Scientist: The target is a bacterial DNA-binding protein of the MmcQ/YjbR family, and the binder is a nanobody.

Target sequence: MKYGQDPRLSQLTEICLALPEAVRCDQGQHAAFTVRKKNFAYFLNDHHGDGIVSVCAKALPGENSALIAAHPQKFYLPAYVGPRGWVGLRLDRGKIDWNEVRDLITASYLQVAPKRLAAQVEEGLG

Starting nanobody: DVQLVESGGGLVQPGGSLRLSCAASGFTFGINEMGWFRQAPGKEREFIGSIIWGGGKTFYAVSEKGRFTISRDNSKNTLYLQMNSLRPEDTAVYYCAANLGMEPILYGYWGQGTLVTVSS

Predicted starting complex, target first:
């Protein structure tokens, strides 16, 4: 499948699946990443025909709007989850800062995962 | 809760056509998007396409462009999948699913499926 060969999805998958009990679930050209059946990230590719390739993750309260206002060429409000504090980071504009992606994903995971798994991630960061 | 029932599956010859239906019942006013999926024996479930319930705009997986058409009838709360130029590799159980707007690409409600067999 040509969707599974996108290097952006491959790199995002490596980041997401390094987190405890993370699972990737594909739907067409998109993927969801879950921990204990709760989503902490999405890879979206032309979702609803929008022409955007992105990673979506849950920001800290109020931070999605701040990120979008500060960097509107890079961040956007994703459908469905945007009103609930999620932010989309475009992967289709210039060079991708994978450290920024990793930071966004880790912050989202820590908000979503059960406390025991979140603690494991915090310990591993040390 | 929302209940979804697929119908219209069956045996069809290669090159033939089939229209699948999905009747939605229960608390359907919350449905934001509906989709069609299929699962062939031994394979992962595959997204076919979806329709935004309110506006009727459709989206299709790239591999399915041109042969399948999704539509709906609001008066009957029914989703349709028109399949043309069917091939043996289209043999699968076809599922409809509903997204109540909680997450992109995630469908919380599923039908039981209807079998489509494409064989000479």
């Amino acid at each position: 499948m040509k969707y599974g060969q996108d290097p952006r999805l491959s790199q995002l998958t490596e980041i997401c699946l390094a987190l405890p009990e993370a699972v990737r679930c594909d739907q067409g050209q998109h993927a969801a990443f879950t921990v204990r059946k709760k989503n902490f990230a999405y890879f979206l590719n032309d979702h609803h025909g929008d022409g955007i390739v992105s990673v979506c993750a849950k920001a800290l309260p109020g931070e999605n709007s701040a990120l979008i206002a500060a960097h509107p060429q890079k961040f956007y409000l994703p459908a469905y989850v945007g009103p609930r504090g999620w932010v989309g980071l475009r992967l289709d504009r210039g060079k991708i800062d994978w450290n920024e992606v990793r930071d966004l994903i880790t912050a989202s995971y820590l908000q979503v995962a059960p406390k025991r798994l979140a603690a494991q991630v915090e310990e591993g960061l040390g | 809760d929302v209940q979804l029932v697929e119908s219209g599956g069956g045996l069809v010859q290669p090159g033939g056509s089939l229209r699948l239906s999905c009747a939605a019942s229960g608390f359907t006013f919350g449905i934001n998007e509906m989709g069609w999926f299929r699962q062939a024996p031994g394979k992962e479930r595959e997204f076919i396409g979806s329709i935004i319930w309110g506006g009727g705009k459709t989206f299709y997986a790239v591999s399915e462009k041109g042969r399948f058409t999704i539509s709906r009838d609001n008066s009957k709360n029914t989703l349709y999948l028109q399949m043309n130029s069917l091939r043996p590799e289209d043999t699968a159980v076809y599922y409809c699913a509903a997204n109540l707007g909680m997450e992109p690409i995630l469908y919380g409600y599923w039908g039981q499926g209807t079998l489509v067999t494409v064989s000479s």

How does the nanobody sit, numbering each chain sequentially rather than by an antibody scheme?

Colleague: All structures and binding outcomes here are computed, not measured. In CDR1, Asn32 rests against target Tyr80, while Glu33 hydrogen-bonds to target loop residues His48 and Tyr80. CDR2's Phe59 lies against target His48, and framework Phe37 against target Gln27.

In CDR3, the Met102 backbone hydrogen-bonds to Arg84 on a target helix. Glu103 hydrogen-bonds to target strand residues Asn39 and Tyr42 and, like Pro104, leans on that tyrosine. The binder's Ile105 covers target Gln27, His30, Ala31 and Tyr42, with a backbone hydrogen bond to Gln27.

Scientist: Call the best design at each point the parent sequence, and compare each mutant with it. What does I52R do?

Colleague: It is predicted to bind far worse. Ile52 in CDR2 only grazes target His48 and Tyr80, yet with arginine there is no reliable placement of the nanobody. A long, positively charged side chain may fit poorly beside those rings.

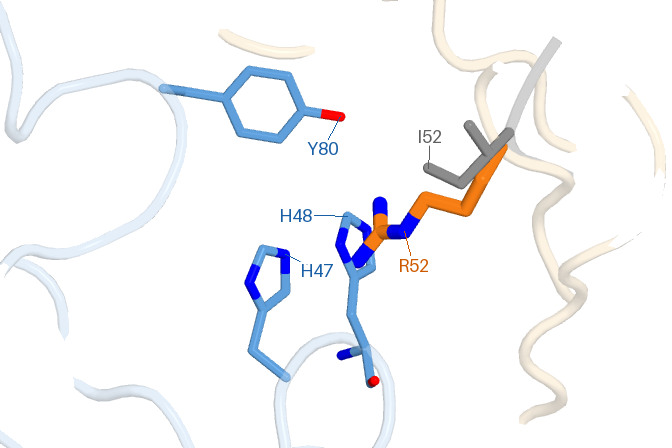
I52R overlaid on the parent pose near target His47, His48 and Tyr80, with the old side chain gray, the new one orange and target residues blue. The close-ups each come from a single predicted structure, whose polar contacts are dashed; only those that persist from model to model count as bonds in the text.

Scientist: What about M102P with E103D, in CDR3?

Colleague: The modelled interaction gets much weaker, and the pose becomes uncertain. Proline restricts a backbone that was bonding to target Arg84, while aspartate shortens the side chain reaching target Asn39 and Tyr42. Either could be responsible.

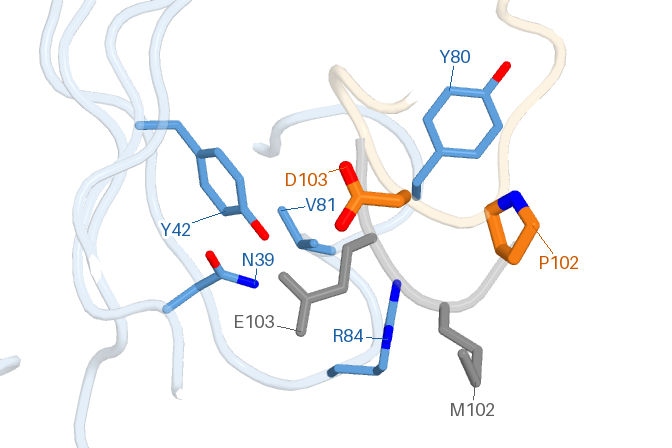
M102P and E103D beside target Asn39, Tyr42 and Arg84.

Scientist: And I52Y with N99W?

Colleague: Predicted binding is far weaker. In the parent sequence, Ile52 brushes target His48 and Tyr80, and CDR3's Asn99 brushes that same tyrosine. The mutant has no dependable pose. Large aromatics might crowd this region, though the pair cannot show which matters.

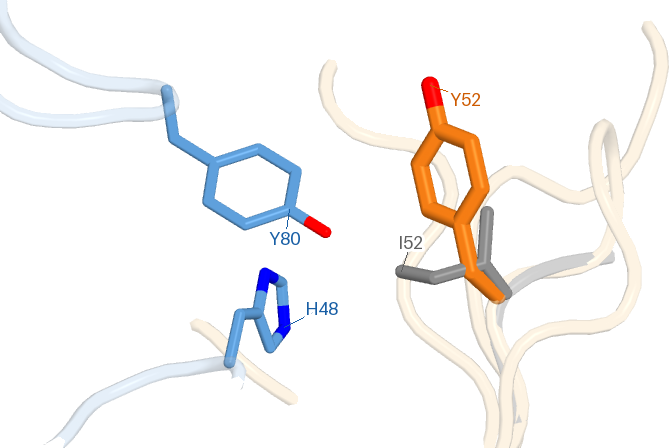
I52Y from the double mutant, overlaid on the parent pose near target His48 and Tyr80.

Scientist: What happens with I52Y alone?

Colleague: That too is computed to be highly unfavorable, again without a trustworthy pose, so tyrosine is enough to cause a loss. Since arginine fares similarly, the space near target His48 and Tyr80 may suit only a more compact residue.

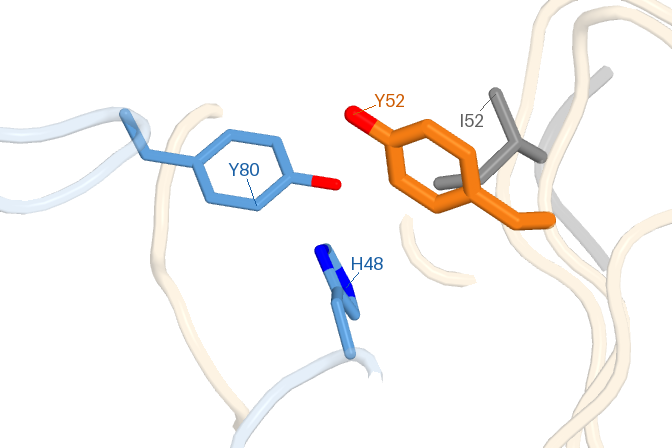
I52Y alone, with target His48 and Tyr80.

Scientist: How does E33V fare in CDR1?

Colleague: It is predicted to destabilize the complex severely. Valine's side chain cannot replace glutamate's hydrogen bonds to target His48 and Tyr80, and no convincing pose remains. Those bonds probably help anchor the nanobody.

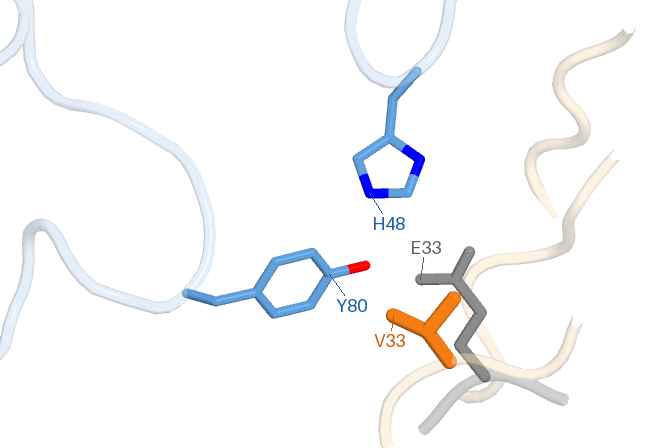
E33V next to target His48 and Tyr80.

Scientist: What does P104E do in CDR3?

Colleague: The modelled interaction gets much stronger, and this mutant becomes the parent sequence. Proline lay against target Tyr42, whereas glutamate only skims target Asn39, Tyr42, Tyr80 and Val81. However, the nanobody shifts. Its Ile105 leaves target Gln27 and His30 for a largely hydrophobic patch of Tyr42, Leu44, Cys56, Pro78 and Val81. Binder Glu33 and Asn99 settle against target His48 and Tyr80, respectively.

There are apparent costs: binder Glu103 loses its hydrogen bond to target Tyr42, and binder Glu44 approaches the similarly charged target Asp26. Glutamate may permit a better loop arrangement than rigid proline does.

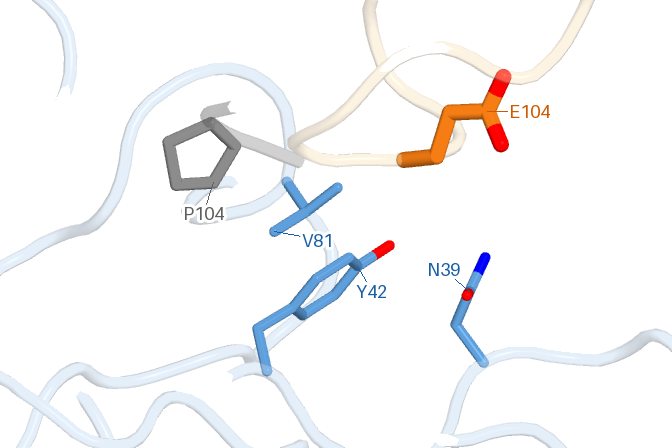
P104E near target Asn39, Tyr42 and Val81, with the old binder overlaid on the new pose.

Scientist: How about G101D with I105H?

Colleague: This mutant is predicted to bind much worse and cannot be placed with confidence. Gly101 in CDR3 was just touching target Tyr80, and aspartate adds bulk and charge there. Histidine puts a polar ring where Ile105 met the hydrophobic patch. Both are plausible causes.

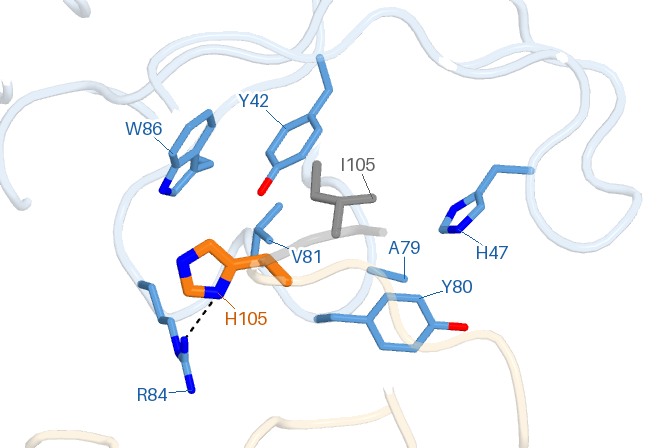
I105H among target residues including Tyr42, His47, Tyr80 and Val81.

Scientist: And G55N with M102R?

Colleague: Predicted binding is stronger, so both changes join P104E in the parent sequence. Position 55 in CDR2 has no persistent target contact before or after. Met102's backbone hydrogen bond to target Arg84 gives way to light contact between arginine and target Tyr80, Val81 and Arg84. These contacts don't explain the gain, and neither change can take the credit alone.

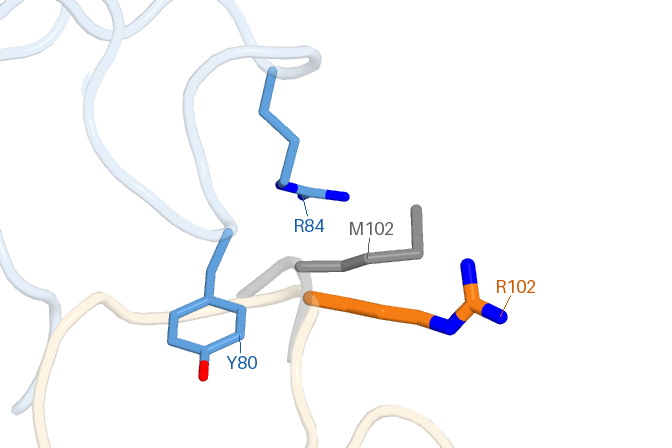
M102R beside target Tyr80 and Arg84.

Scientist: What comes of E104D with I105P?

Colleague: Together they are computed to be very unfavorable. In a shifted pose, Asp104 hydrogen-bonds to target Asn39 and Tyr42. Pro105 still meets target Tyr42, Leu44 and Val81 but loses Cys56 and Pro78, and its backbone bond moves from Tyr42 to His47. Binder Glu103 also loses the salt bridge it makes to target Arg84 in the parent sequence. The new hydrogen bonds apparently fail to compensate.

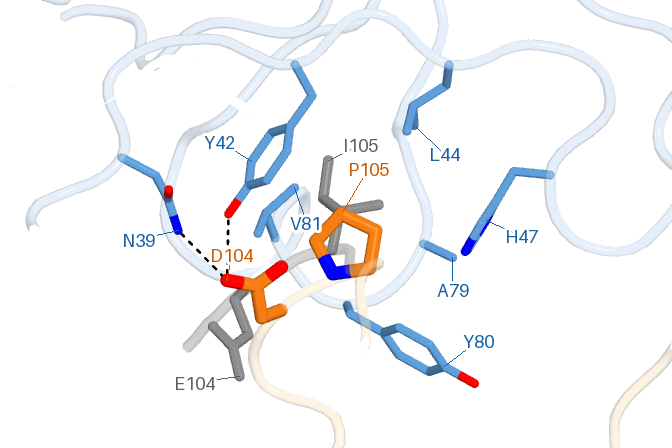
E104D and I105P with target Asn39, Tyr42, Leu44, His47 and Val81.

Scientist: And I105P by itself?

Colleague: Predicted binding is again far weaker. The nanobody moves, and proline keeps no lasting target contact. The Glu103 salt bridge goes, as does binder Phe37's contact with target Gln27. Proline lacks a backbone NH and constrains the loop, which could cost both Ile105's backbone bond to target Tyr42 and its fit in the patch.

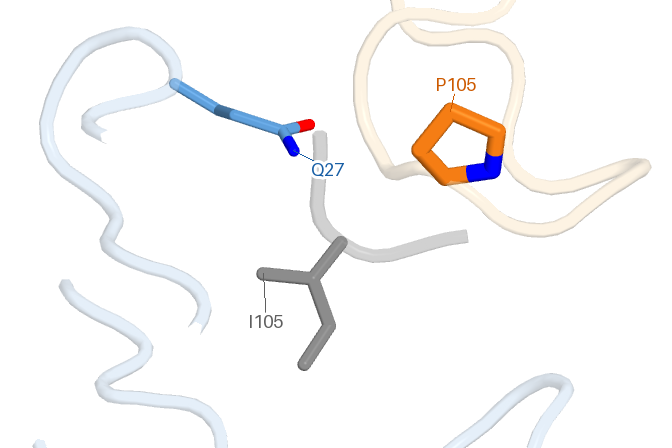
I105P and target Gln27, with the old binder overlaid on the new pose.

Scientist: What about G101S with L106F, both in CDR3?

Colleague: The pair is predicted to destabilize the complex greatly. Leu106 lay against target Gln27, His30, Tyr42 and Leu44. Phenylalanine gives up Leu44 and spreads onto target Asp26, Ala31 and Ala32, while Ser101 makes no consistent contact. Binder Glu103 loses its salt bridge, and Glu33 its packing against target His48. The larger ring may disturb its neighbors, but serine could also alter the loop.

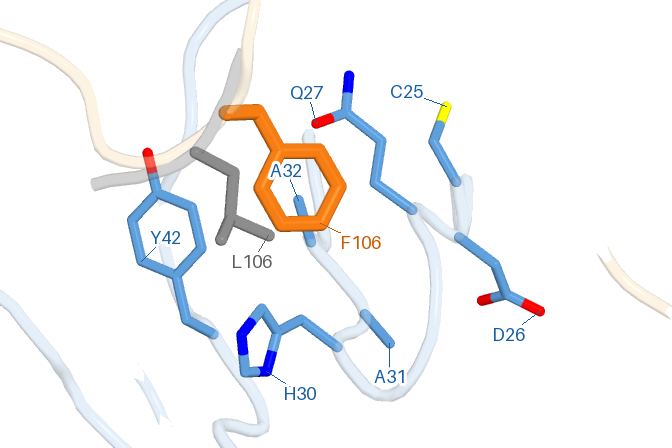
L106F beside target Asp26, Gln27, His30, Ala31, Ala32 and Tyr42.

Scientist: How does I105M compare?

Colleague: Predicted binding is essentially unchanged, and the parent sequence keeps isoleucine. Methionine preserves the backbone bond to target Tyr42 and most of the patch, exchanging target Cys56 for His47 and Ala79. A flexible hydrophobic side chain seems an adequate substitute.

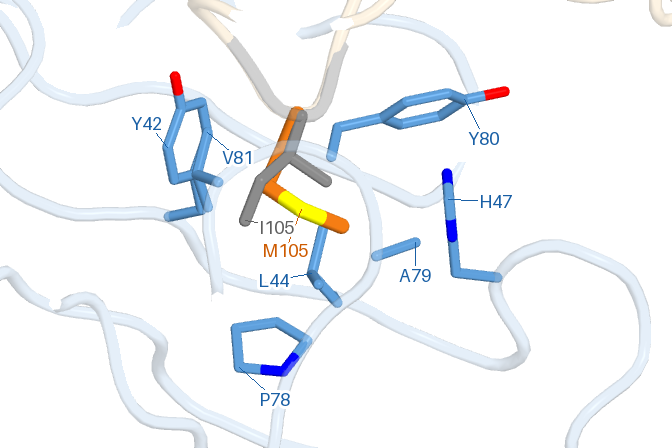
I105M among target Tyr42, Leu44, His47, Pro78, Ala79 and Val81.

Scientist: What does E104L do?

Colleague: The modelled interaction gets far weaker. Leucine loses even glutamate's light contacts, and the pose changes. Binder Glu33 trades its original hydrogen bonds for ones to target His30 and the His48 backbone, while binder Phe59 leaves His48. So simply removing proline from position 104 is insufficient; glutamate's polarity or charge probably matters.

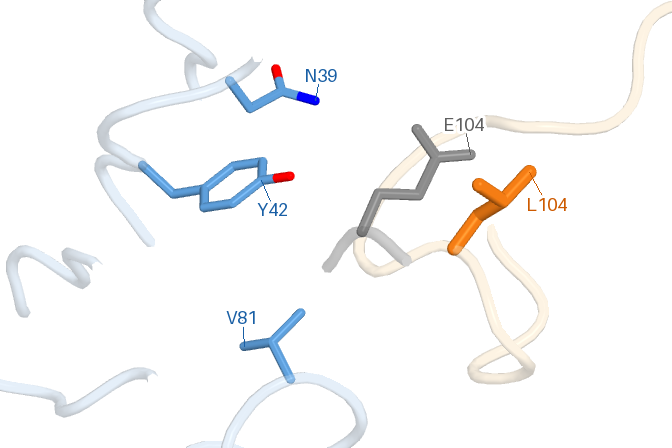
E104L near target Asn39, Tyr42 and Val81.

Scientist: And F29S, in CDR1?

Colleague: It is predicted to bind better and is carried into the parent sequence. Neither residue at 29 steadily touches the target. Elsewhere, binder Asn32 gains packing against target Tyr80, Ile52 against target His48, and Glu103 adds a salt bridge to target Lys58. The effect looks indirect, perhaps through how CDR1 settles.

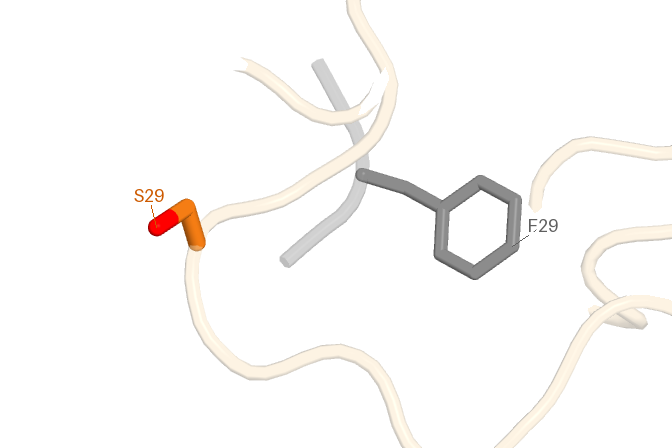
F29S, with the old binder overlaid on the new pose and no target residue close enough to draw.

Scientist: What happens with E33Y and L106V?

Colleague: Predicted binding is much weaker, with no reliable pose. Tyrosine removes the carboxylate that bonded to target His48 and Tyr80, and valine has less reach than the leucine spanning the target's strands. The first echoes E33V, although this mutant cannot separate the effects.

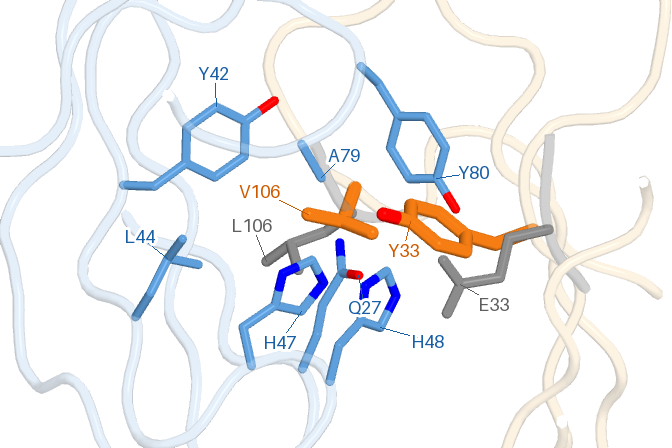
E33Y and L106V overlaid on the parent pose near target Gln27, Tyr42, Leu44, His48 and Tyr80.

Scientist: How about N32W with Y107S?

Colleague: That combination is computed to be strongly unfavorable. Trp32 loses asparagine's contact with target Tyr80. In CDR3, Tyr107 lay against target Gln27 and made a backbone hydrogen bond to it, whereas serine hardly reaches it. The nanobody repositions, and its Glu33 swaps the hydrogen bonds to target His48 and Tyr80 for a salt bridge to Arg84. Either change could drive that rearrangement.

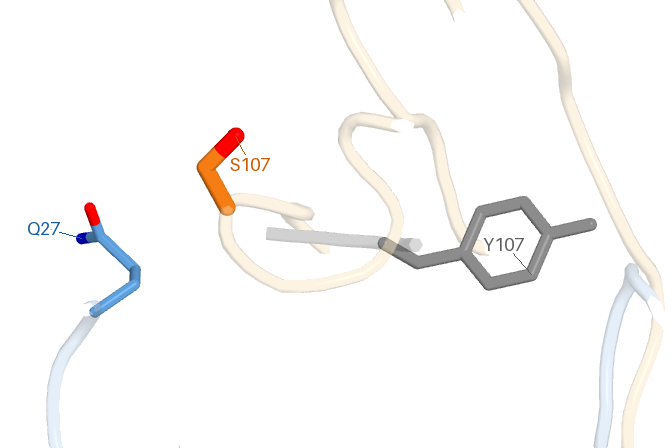
Y107S and target Gln27, with the old binder overlaid on the new pose.

Scientist: And E103R with L106Y?

Colleague: This mutant is predicted to bind far worse, and its placement is unresolved. Glu103 formed salt bridges with target Lys58 and Arg84 and a hydrogen bond to Trp86, so arginine would probably be repelled. Tyrosine may also be too bulky for Leu106's place, leaving the blame uncertain.

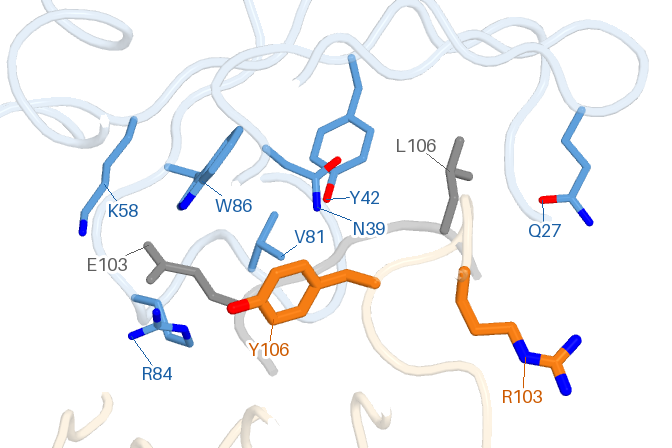
E103R and L106Y with target Gln27, Tyr42, Lys58, Arg84 and Trp86.

Scientist: What does N99D do?

Colleague: The modelled interaction gets much weaker. Asparagine and aspartate both just brush target Tyr80, so the contacts offer no explanation. A negative charge may be poorly accommodated at this end of CDR3.

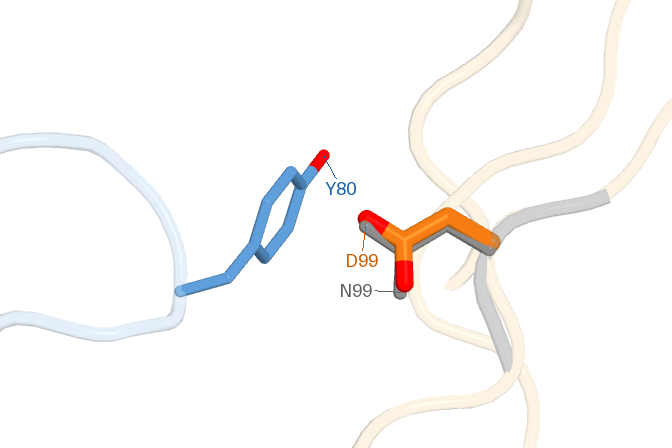
N99D beside target Tyr80.

Scientist: Which design comes out best overall?

Colleague: The one carrying F29S, G55N, M102R and P104E. It is predicted to bind far better than the starting nanobody, with a confidently modelled interface.

Its sequence is: DVQLVESGGGLVQPGGSLRLSCAASGFTSGINEMGWFRQAPGKEREFIGSIIWGNGKTFYAVSEKGRFTISRDNSKNTLYLQMNSLRPEDTAVYYCAANLGREEILYGYWGQGTLVTVSS

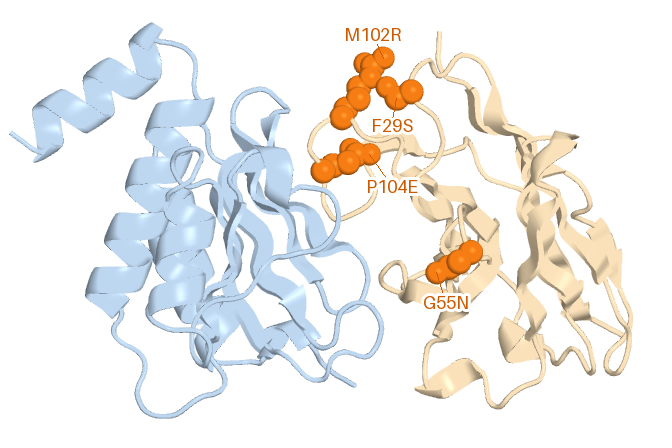
The whole final complex, with the target pale blue, the binder pale orange and side chains that differ from the start as orange spheres.

Scientist: So what does this target want from a binder?

Colleague: The predictions favor acidic anchors alongside hydrophobic packing. Binder Glu33 hydrogen-bonds to target His48 and Tyr80, while Glu103 engages target Lys58, Arg84 and Trp86. Binder position 105 suits isoleucine or methionine, covering the target patch around Tyr42, Leu44 and Val81, with binder Leu106 on the neighboring strands. Around these, binder Ile52 and Phe59 meet target His48, Asn32 meets target Tyr80, and Phe37, Tyr107 and Trp110 gather around target Gln27.

They also favor some binder residues with little direct contact: glutamate over proline or leucine at 104, serine at 29, and Asn55 together with Arg102. They argue against arginine or tyrosine at 52, valine at 33, proline at 105 and aspartate at 99. Reversing the charge at 103, replacing Gly101 or resizing Leu106 also looks risky, though that evidence comes only from paired changes.